Our starting design is a nanobody directed at ribosomal RNA small subunit methyltransferase G from Acidothermus cellulolyticus. Every structure and binding outcome here is computed, not measured.

Target: MNVGSNEEAETLRHLFGVRWPLVVRYVEWLSTAGLERGLIGPAEVDRLWERHIANCAALAPLIPVDQRVIDVGSGAGLPGIVLALARPDLEVLLIEAMSRRTAFLREVVADLGLRDVTVENSRAENVACTAPVVTARAVAPLPRLVKNVAHLLEPGGVLLALKGARVWQEVHAAEHLLAKLGYQPGVEVLTVRAVAGQLTVQRDADASNDRRWATVVRVIKQ

Starting nanobody: QVQLVESGGGLVQAGGSLRLSCAASGSISGFYYMGWYRQAPGKQREVVATSFNGLILEYADSVKGRFTISRDNDKNTVDLQMNNLKPEDTADYYCRALEYGITEKTNKYWGQGTQVTVSS

Predicted structure:
């Protein structure tokens, strides 16, 4: 397992608790069938733990208890399946437009026994239901993302989007769109780090990658 | 079945401090989620402070810097230290905990609540 330091590896194991064997089995799915079916690229296999599992797991503490979650453009199940593994109290809908990917997702969900996870083969814009939480990773730049998922959010609902190095550029580009799309003004940028055996959440932190598991954009629907 | 019982509520003057405790009938070491919630009269229940596997501590913006969630292993409690209390903190306070069950179901627990009143 390659997630950074030995302390970070232990932090990740502790995050999933007794469900850790299911996480290992999910990583086996990603590295075998996920690779074979083209959901995971060959260069990603050596980084599954740090780039996918830890990154997606960083969202888990940001979601209120017992929420319904729509994971848009779920792909190989990231972040949606990782969230379901860390948070069995959540009801998770995985939205993925490609039938080959939804077939993979259904197989994984069945094998892992994830009874509160549903897979929908659809484009996000064609989904009629709403949820208090929408998650996304690597789906679209933030200006397009906020437009494409606005209809999925209940009033007061939250978009949690995993972002990379260009997060502030995307935030600046999206801010002027928020009011007319029905969002509250402002975008929060959250950094999740593993420090001293704990995960910390910092708003608007500067760009150090030291022990950073995720950068998360949080936008609230009115 | 685990039961959660809150204690430590009461009447306190603005600027004062109070420590709430949530006692479990079983060990708290198995909880992956613990949270303190509050509900003022006529308002919706809101989250105050959360602890995810003891690794991530989150606080509502209105209580940051004033409240601290912690575990007391000697007493087998999850505590909420509340400092610099304001009249706006007046509410019923509830403990919530989630743990993995034997068959991978989530076991979910609420306490019965304890009243906090902050007078001006």
């Amino acid at each position: 397992m390659n997630v950074g330091s030995n302390e970070e590896a232990e932090t990740l194991r502790h995050l999933f608790g007794v469900r850790w064997p299911l996480v290992v089995r999910y990583v086996e799915w990603l590295s075998t069938a996920g690779l074979e079916r083209g959901l995971i690229g060959p260069a990603e296999v050596d980084r599954l733990w740090e780039r996918h599992i830890a990154n997606c797991a960083a969202l888990a503490p940001l979601i209120p208890v017992d929420q319904r979650v729509i994971d848009v453009g779920s792909g190989a199940g990231l972040p949606g399946i990782v969230l379901a593994l860390a948070r069995p109290d959540l009801e998770v809908l995985l939205i993925e437009a490609m039938s080959r990917r939804t077939a993979f997702l259904r197989e994984v969900v069945a094998d892992l026994g994830l009874r509160d996870v549903t897979v929908e083969n659809s484009r996000a814009e064609n989904v009629a239901c709403t949820a208090p939480v929408v998650t996304a990773r690597a789906v679209a730049p933030l200006p397009r993302l906020v437009k494409n998922v606005a209809h999925l959010l209940e009033p007061g609902g939250v978009l949690l989007a995993l972002k990379g190095a260009r997060v502030w550029q995307e935030v600046h580009a999206a801010e002027h769109l928020l009011a007319k799309l029905g969002y509250q003004p402002g975008v929060e940028v959250l950094t999740v780090r593993a420090v001293a055996g704990q995960l910390t959440v910092q708003r608007d932190a500067d760009a150090s990658n030291d022990r950073r598991w995720a950068t998360v954009v949080r936008v609230i629907k009115q | 079945q685990v039961q959660l019982v809150e204690s430590g509520g009461g009447l306190v003057q603005a600027g004062g401090s109070l420590r709430l405790s949530c006692a479990a009938s079983g060990s708290i070491s198995g909880f992956y989620y613990m949270g303190w919630y509050r509900q003022a009269p006529g308002k919706q229940r809101e989250v105050v402070a959360t602890s995810f596997n003891g690794l991530i501590l989150e606080y509502a913006d209105s209580v940051k810097g004033r409240f601290t969630i912690s575990r007391d292993n000697d007493k087998n409690t999850v505590d909420l230290q509340m400092n610099n209390l304001k009249p706006e903190d007046t509410a019923d306070y509830y403990c919530r905990a989630l743990e993995y069950g034997i068959t991978e179901k989530t076991n979910k627990y609420w306490g019965q609540g304890t009243q906090v009143t902050v007078s001006s």

Numbering is sequential along each chain, not by an antibody scheme. The binder's CDR2 rests on a largely nonpolar target patch around Leu15, Pro61 and Leu199. CDR1 meets target Val65 and Arg87 through Asp89, while CDR3 reaches the target's Val18 loop and forms salt bridges with its Asp66.

## Round 1: Tyr100Ile

Binder Tyr100, in CDR3, lies against target Phe16, Val18, Arg19 and Pro88, hydrogen bonding to the Phe16 backbone. Is Tyr100Ile worth pursuing for binding?

Prediction: No, it binds worse. The model cannot place this variant reliably, though isoleucine's lack of a ring and hydroxyl may matter.

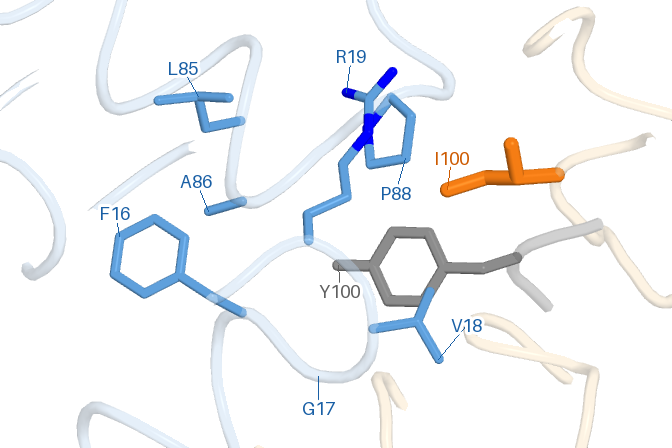
Tyr100Ile, with the old side chain gray, the new one orange and target residues, including Phe16, Val18 and Pro88, blue. These views use one predicted model apiece and draw its polar contacts as dashes; the description keeps to bonds found in a majority of the models.

## Round 2: Tyr32Met + Tyr100Thr

Binder Tyr100 changes again, alongside CDR1's Tyr32, which touches target Arg87 and Pro88 and hydrogen bonds to Asp89. What's the binding verdict?

Prediction: Unfavorable, with weaker binding. No dependable arrangement emerges. Lost aromatic surface is a plausible cause, but neither substitution can be singled out.

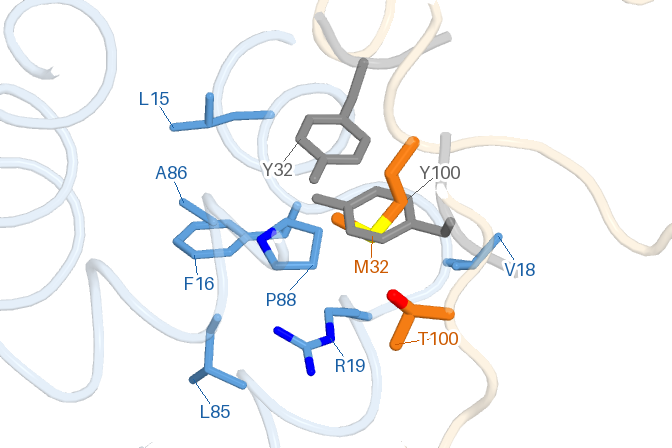
Tyr32Met + Tyr100Thr near target Phe16, Val18 and Pro88.

## Round 3: Phe52Glu + Thr106Met

Binder Phe52, in CDR2, rests on target Pro61 and Arg87; CDR3's Thr106 hydrogen bonds to the target's Asp89 backbone. How does this pair alter the interaction?

Prediction: It is greatly diminished, and the starting design stays. The new contacts are uncertain; charging a packing position or removing threonine's hydroxyl could each be costly.

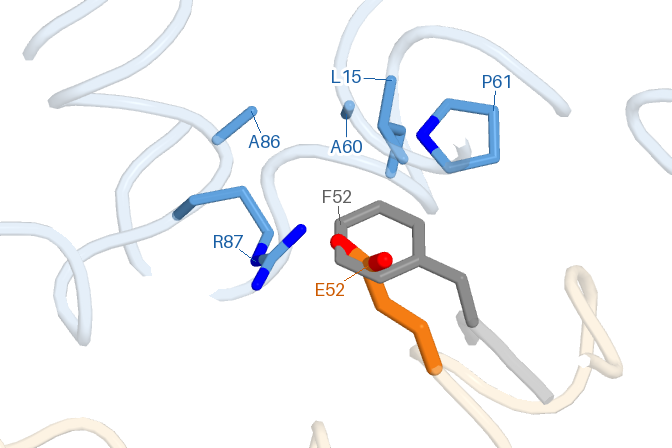
Phe52Glu near target Pro61 and Arg87.

## Round 4: Ile56Phe

Binder Ile56, in CDR2, touches target Pro61 and Leu199. Following Ile56Phe, how does the binder compare with the running best?

Prediction: It binds far better and becomes the running best. Phe56 keeps both partners and adds target Ala60, suggesting that the ring fills this nonpolar patch more completely. Elsewhere, binder Phe52 gains target Val65, and binder Ile102 gains target Val18.

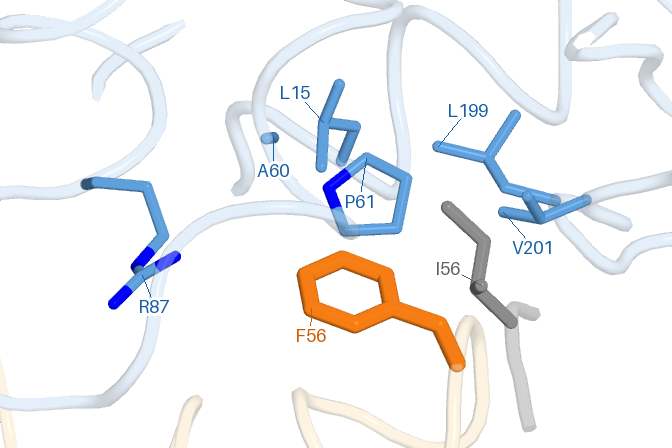
Ile56Phe beside target Ala60, Pro61 and Leu199.

## Round 5: Glu58Gln + Ile102Val

Binder Glu58, in CDR2, only grazes target Pro64, while CDR3's Ile102 leans on target Val18. What would you expect these substitutions to do to binding?

Prediction: Probably strengthen it, so both carry forward. Gln58 hydrogen bonds to the backbone of target Pro61 and Ile63, and Val102 still meets target Val18. An amide can donate to backbone carbonyls where a carboxylate cannot, which may explain the gain, although neither substitution is tested alone.

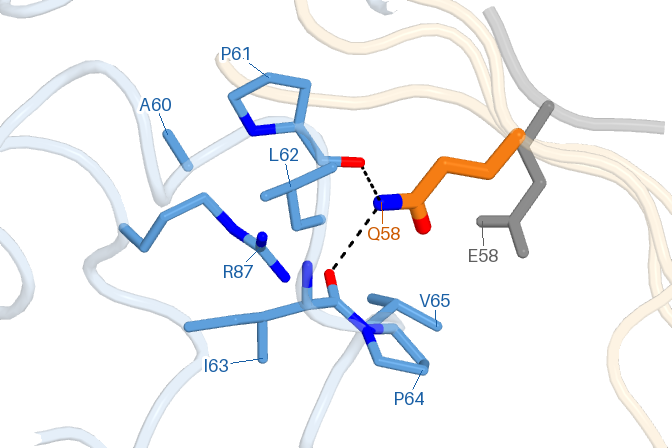
Glu58Gln beside target Pro61, Ile63 and Pro64.

## Round 6: Tyr100Asn + Lys108Arg

In the running best's CDR3, Tyr100 now sits against target Gly17 and Val18, and Lys108 scarcely reaches target Asp66. By your best estimate, does this pair strengthen, weaken or preserve binding?

Prediction: Strengthens, and both are kept. Asn100 retains target Val18. Arg108 forms a salt bridge with target Asp66 and hydrogen bonds to the Asp89 backbone. Binder Tyr33 gains both aspartates, while Tyr32 loses hydrogen bonds. Arginine's broad charged group may organize this acidic patch, and Tyr100, already less engaged, may have become easier to replace.

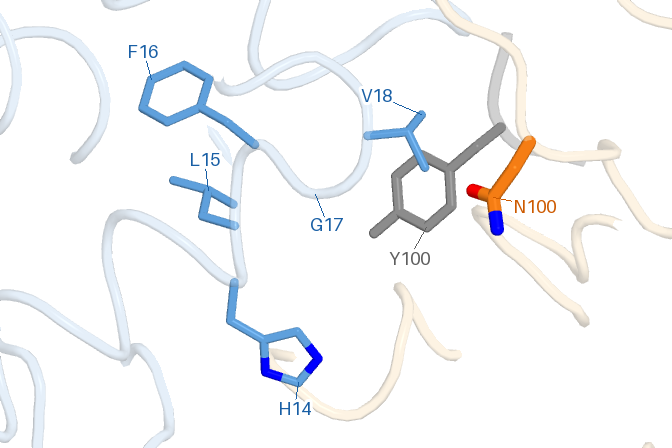
Tyr100Asn beside target Gly17 and Val18.

## Round 7: Phe56Val + Arg108Gln

Binder Phe56 covers target Ala60, Pro61 and Leu199; binder Arg108 links target Asp66 and Asp89. Is this variant worth pursuing?

Prediction: No, it binds far worse. Val56 keeps only target Pro61, Gln108 makes no lasting contact, and binder Tyr33 loses both aspartates. Reduced packing and lost charge probably both contribute.

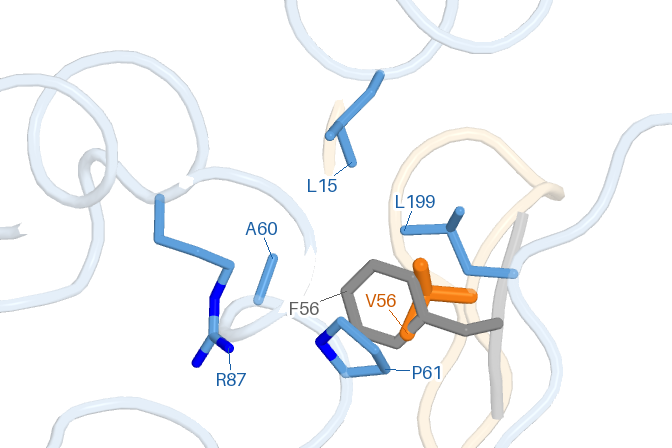
Phe56Val near target Ala60, Pro61 and Leu199.

## Round 8: Phe56Trp + Gly101Asp

Binder Phe56 occupies its nonpolar patch, and CDR3's Gly101 skims target Val18 and Arg19. What's the verdict on enlarging both?

Prediction: Unfavorable, as binding weakens. Trp56 adds target Leu15 and Arg87, Asp101 hardly meets target Val18, and binder Tyr33 loses its aspartate contacts. The bulkier ring may shift the binder, or the new charge may be unwelcome.

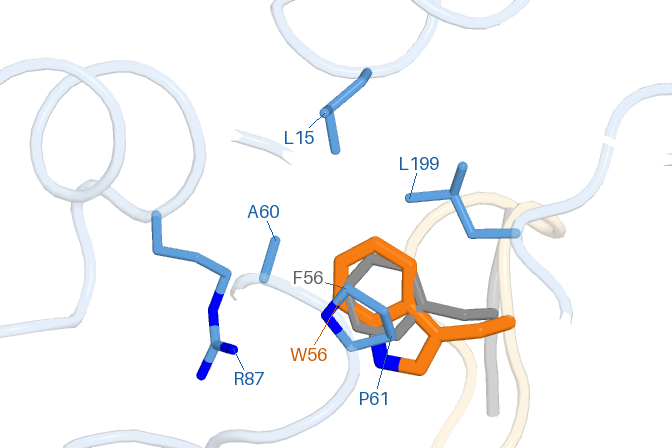
Phe56Trp among target Leu15, Pro61, Arg87 and Leu199.

## Round 9: Phe56Tyr + Thr103Ile

Binder Phe56 gains a hydroxyl at that same patch, while CDR3's Thr103, which touches target Leu22, loses one. How is the interaction altered?

Prediction: It is diminished. Tyr56 keeps the ring's partners, but Ile103 leaves target Leu22 and merely brushes Gly113 and Arg115. Binder Val102 loses its backbone hydrogen bond to target Arg19. A displaced CDR3 or a poorly accommodated hydroxyl could be responsible.

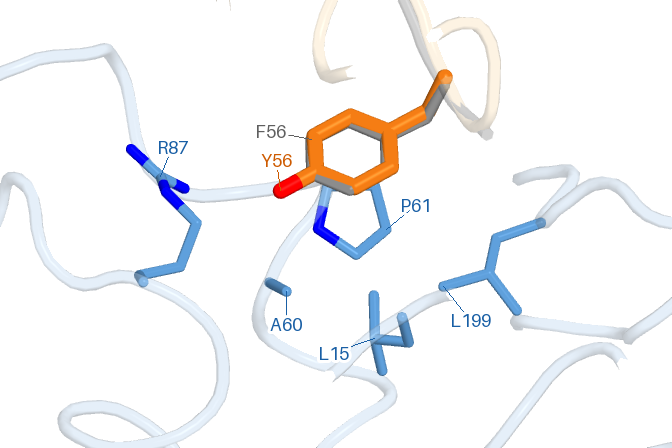
Phe56Tyr beside target Ala60, Pro61 and Leu199.

## Round 10: Leu55Gly + Gly101Leu

Binder Leu55, in CDR2, contacts target His14 and Leu15 and pairs backbones with Leu199; binder Gly101 skims the target's Val18 loop. How does this variant compare with the running best?

Prediction: It binds comparably and is not adopted. Gly55 only grazes target His14 and Gln198, as Leu101 does target Arg19. The contacts do not explain why losing the leucine's packing is tolerated.

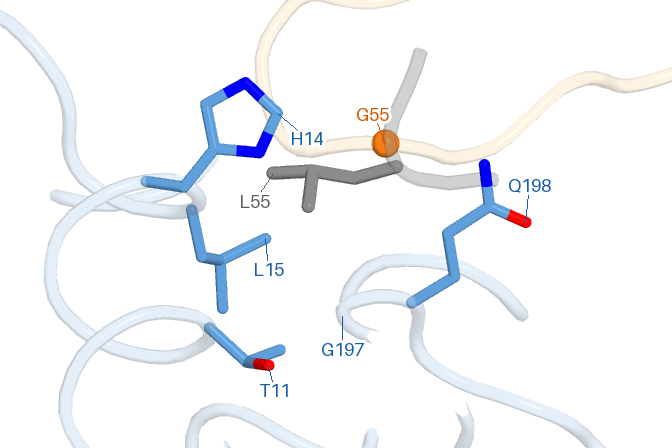
Leu55Gly near target His14, Leu15 and Gln198.

## Round 11: Gln58Tyr + Arg108His

Binder Gln58 bonds to the target backbone at Pro61 and Ile63, and binder Arg108 holds target Asp66 and Asp89. What would you expect replacing them to do to binding?

Prediction: Probably weaken it severely. Tyr58 trades those hydrogen bonds for contact with target Pro64. His108, shorter and usually neutral, finds no stable partner. Losing both polar attachments likely explains the drop.

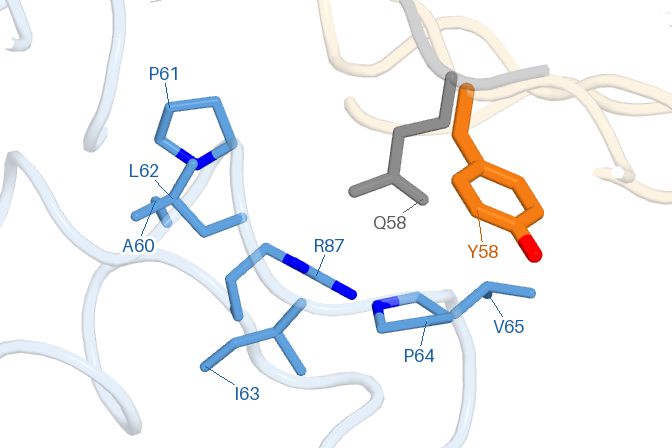
Gln58Tyr beside target Pro61, Ile63 and Pro64.

## Round 12: Phe52Glu + Arg108Tyr

Binder Phe52 now lies on target Val65 and Arg87, while binder Arg108 pairs with target Asp66. Would you estimate that this variant strengthens, weakens or preserves binding?

Prediction: Weakens, by a wide margin. Glu52 gains a salt bridge with target Arg87 but sits near the negative Asp89. Tyr108 hydrogen bonds to target Asp66 without offering a countercharge. Making the binder more negative probably suits this acidic patch poorly.

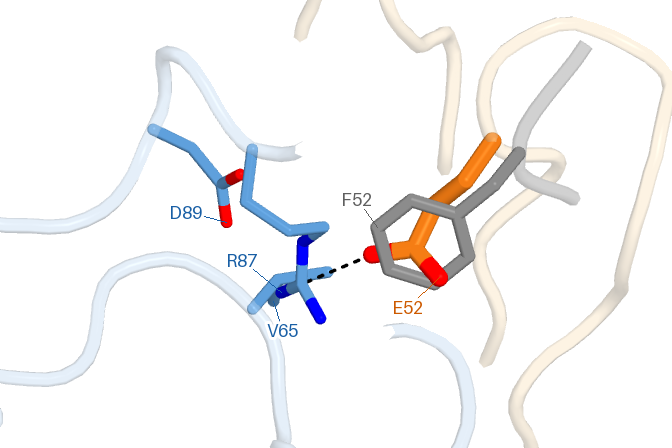
Phe52Glu among target Val65, Arg87 and Asp89.

## Round 13: Lys105Pro

Binder Lys105, in CDR3, has no persistent contact with the target. Is Lys105Pro worth pursuing?

Prediction: No, it binds worse. Pro105 reaches target Arg115, but binder Tyr33 loses target Asp66 and Asp89. Proline restricts the backbone, so it may reshape the loop and disturb contacts elsewhere.

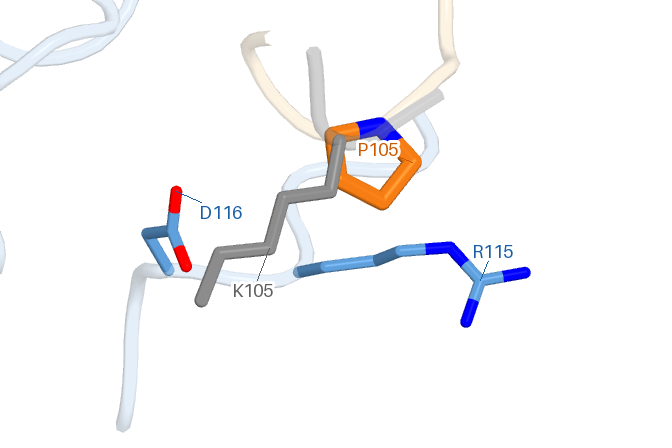
Lys105Pro near target Arg115 and Asp116.

## Round 14: Phe56Asp + Thr103Val

Binder Phe56 spans target Ala60, Pro61 and Leu199, and binder Thr103 meets target Leu22. What's the binding verdict?

Prediction: Unfavorable, with much weaker binding. Asp56 scarcely reaches target Leu199, and Val103 moves to target Gly113. A short, charged side chain likely fits the nonpolar patch badly, though its effect is not isolated.

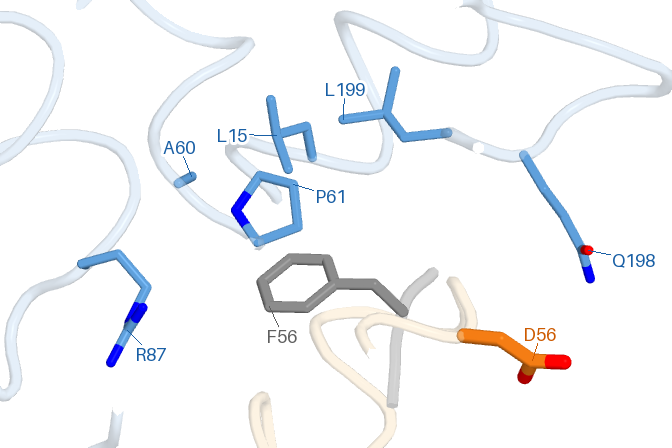
Phe56Asp near target Ala60, Pro61 and Leu199.

## What this target wants

The best design carries Ile56Phe + Glu58Gln + Tyr100Asn + Ile102Val + Lys108Arg. It is predicted to bind far better than the start, with a confidently modelled interface.

Final nanobody: QVQLVESGGGLVQAGGSLRLSCAASGSISGFYYMGWYRQAPGKQREVVATSFNGLFLQYADSVKGRFTISRDNDKNTVDLQMNNLKPEDTADYYCRALENGVTEKTNRYWGQGTQVTVSS

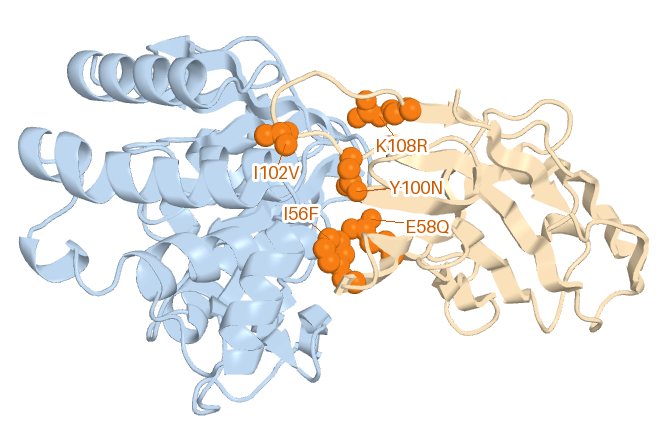
The final complex, with the target pale blue, the binder pale orange and side chains that differ from the start as orange spheres.

The predictions most clearly favor phenylalanine at binder position 56, against target Ala60, Pro61 and Leu199. On evidence from paired substitutions, they also favor a hydrogen bond donor, glutamine, at 58 and arginine at 108, which joins binder Tyr33 and Arg96 around target Asp66. Binder Phe52 supplies aromatic packing, while the compact Asn100, Val102 and Thr103 cover target Val18 and Leu22. Binder Leu55 appears more negotiable.

They disfavor variants with smaller, larger or more polar residues at binder position 56, glutamate at 52, proline at 105 or replacements for Arg108. An added contact is no guarantee of better predicted binding, especially when existing ones are lost along the way.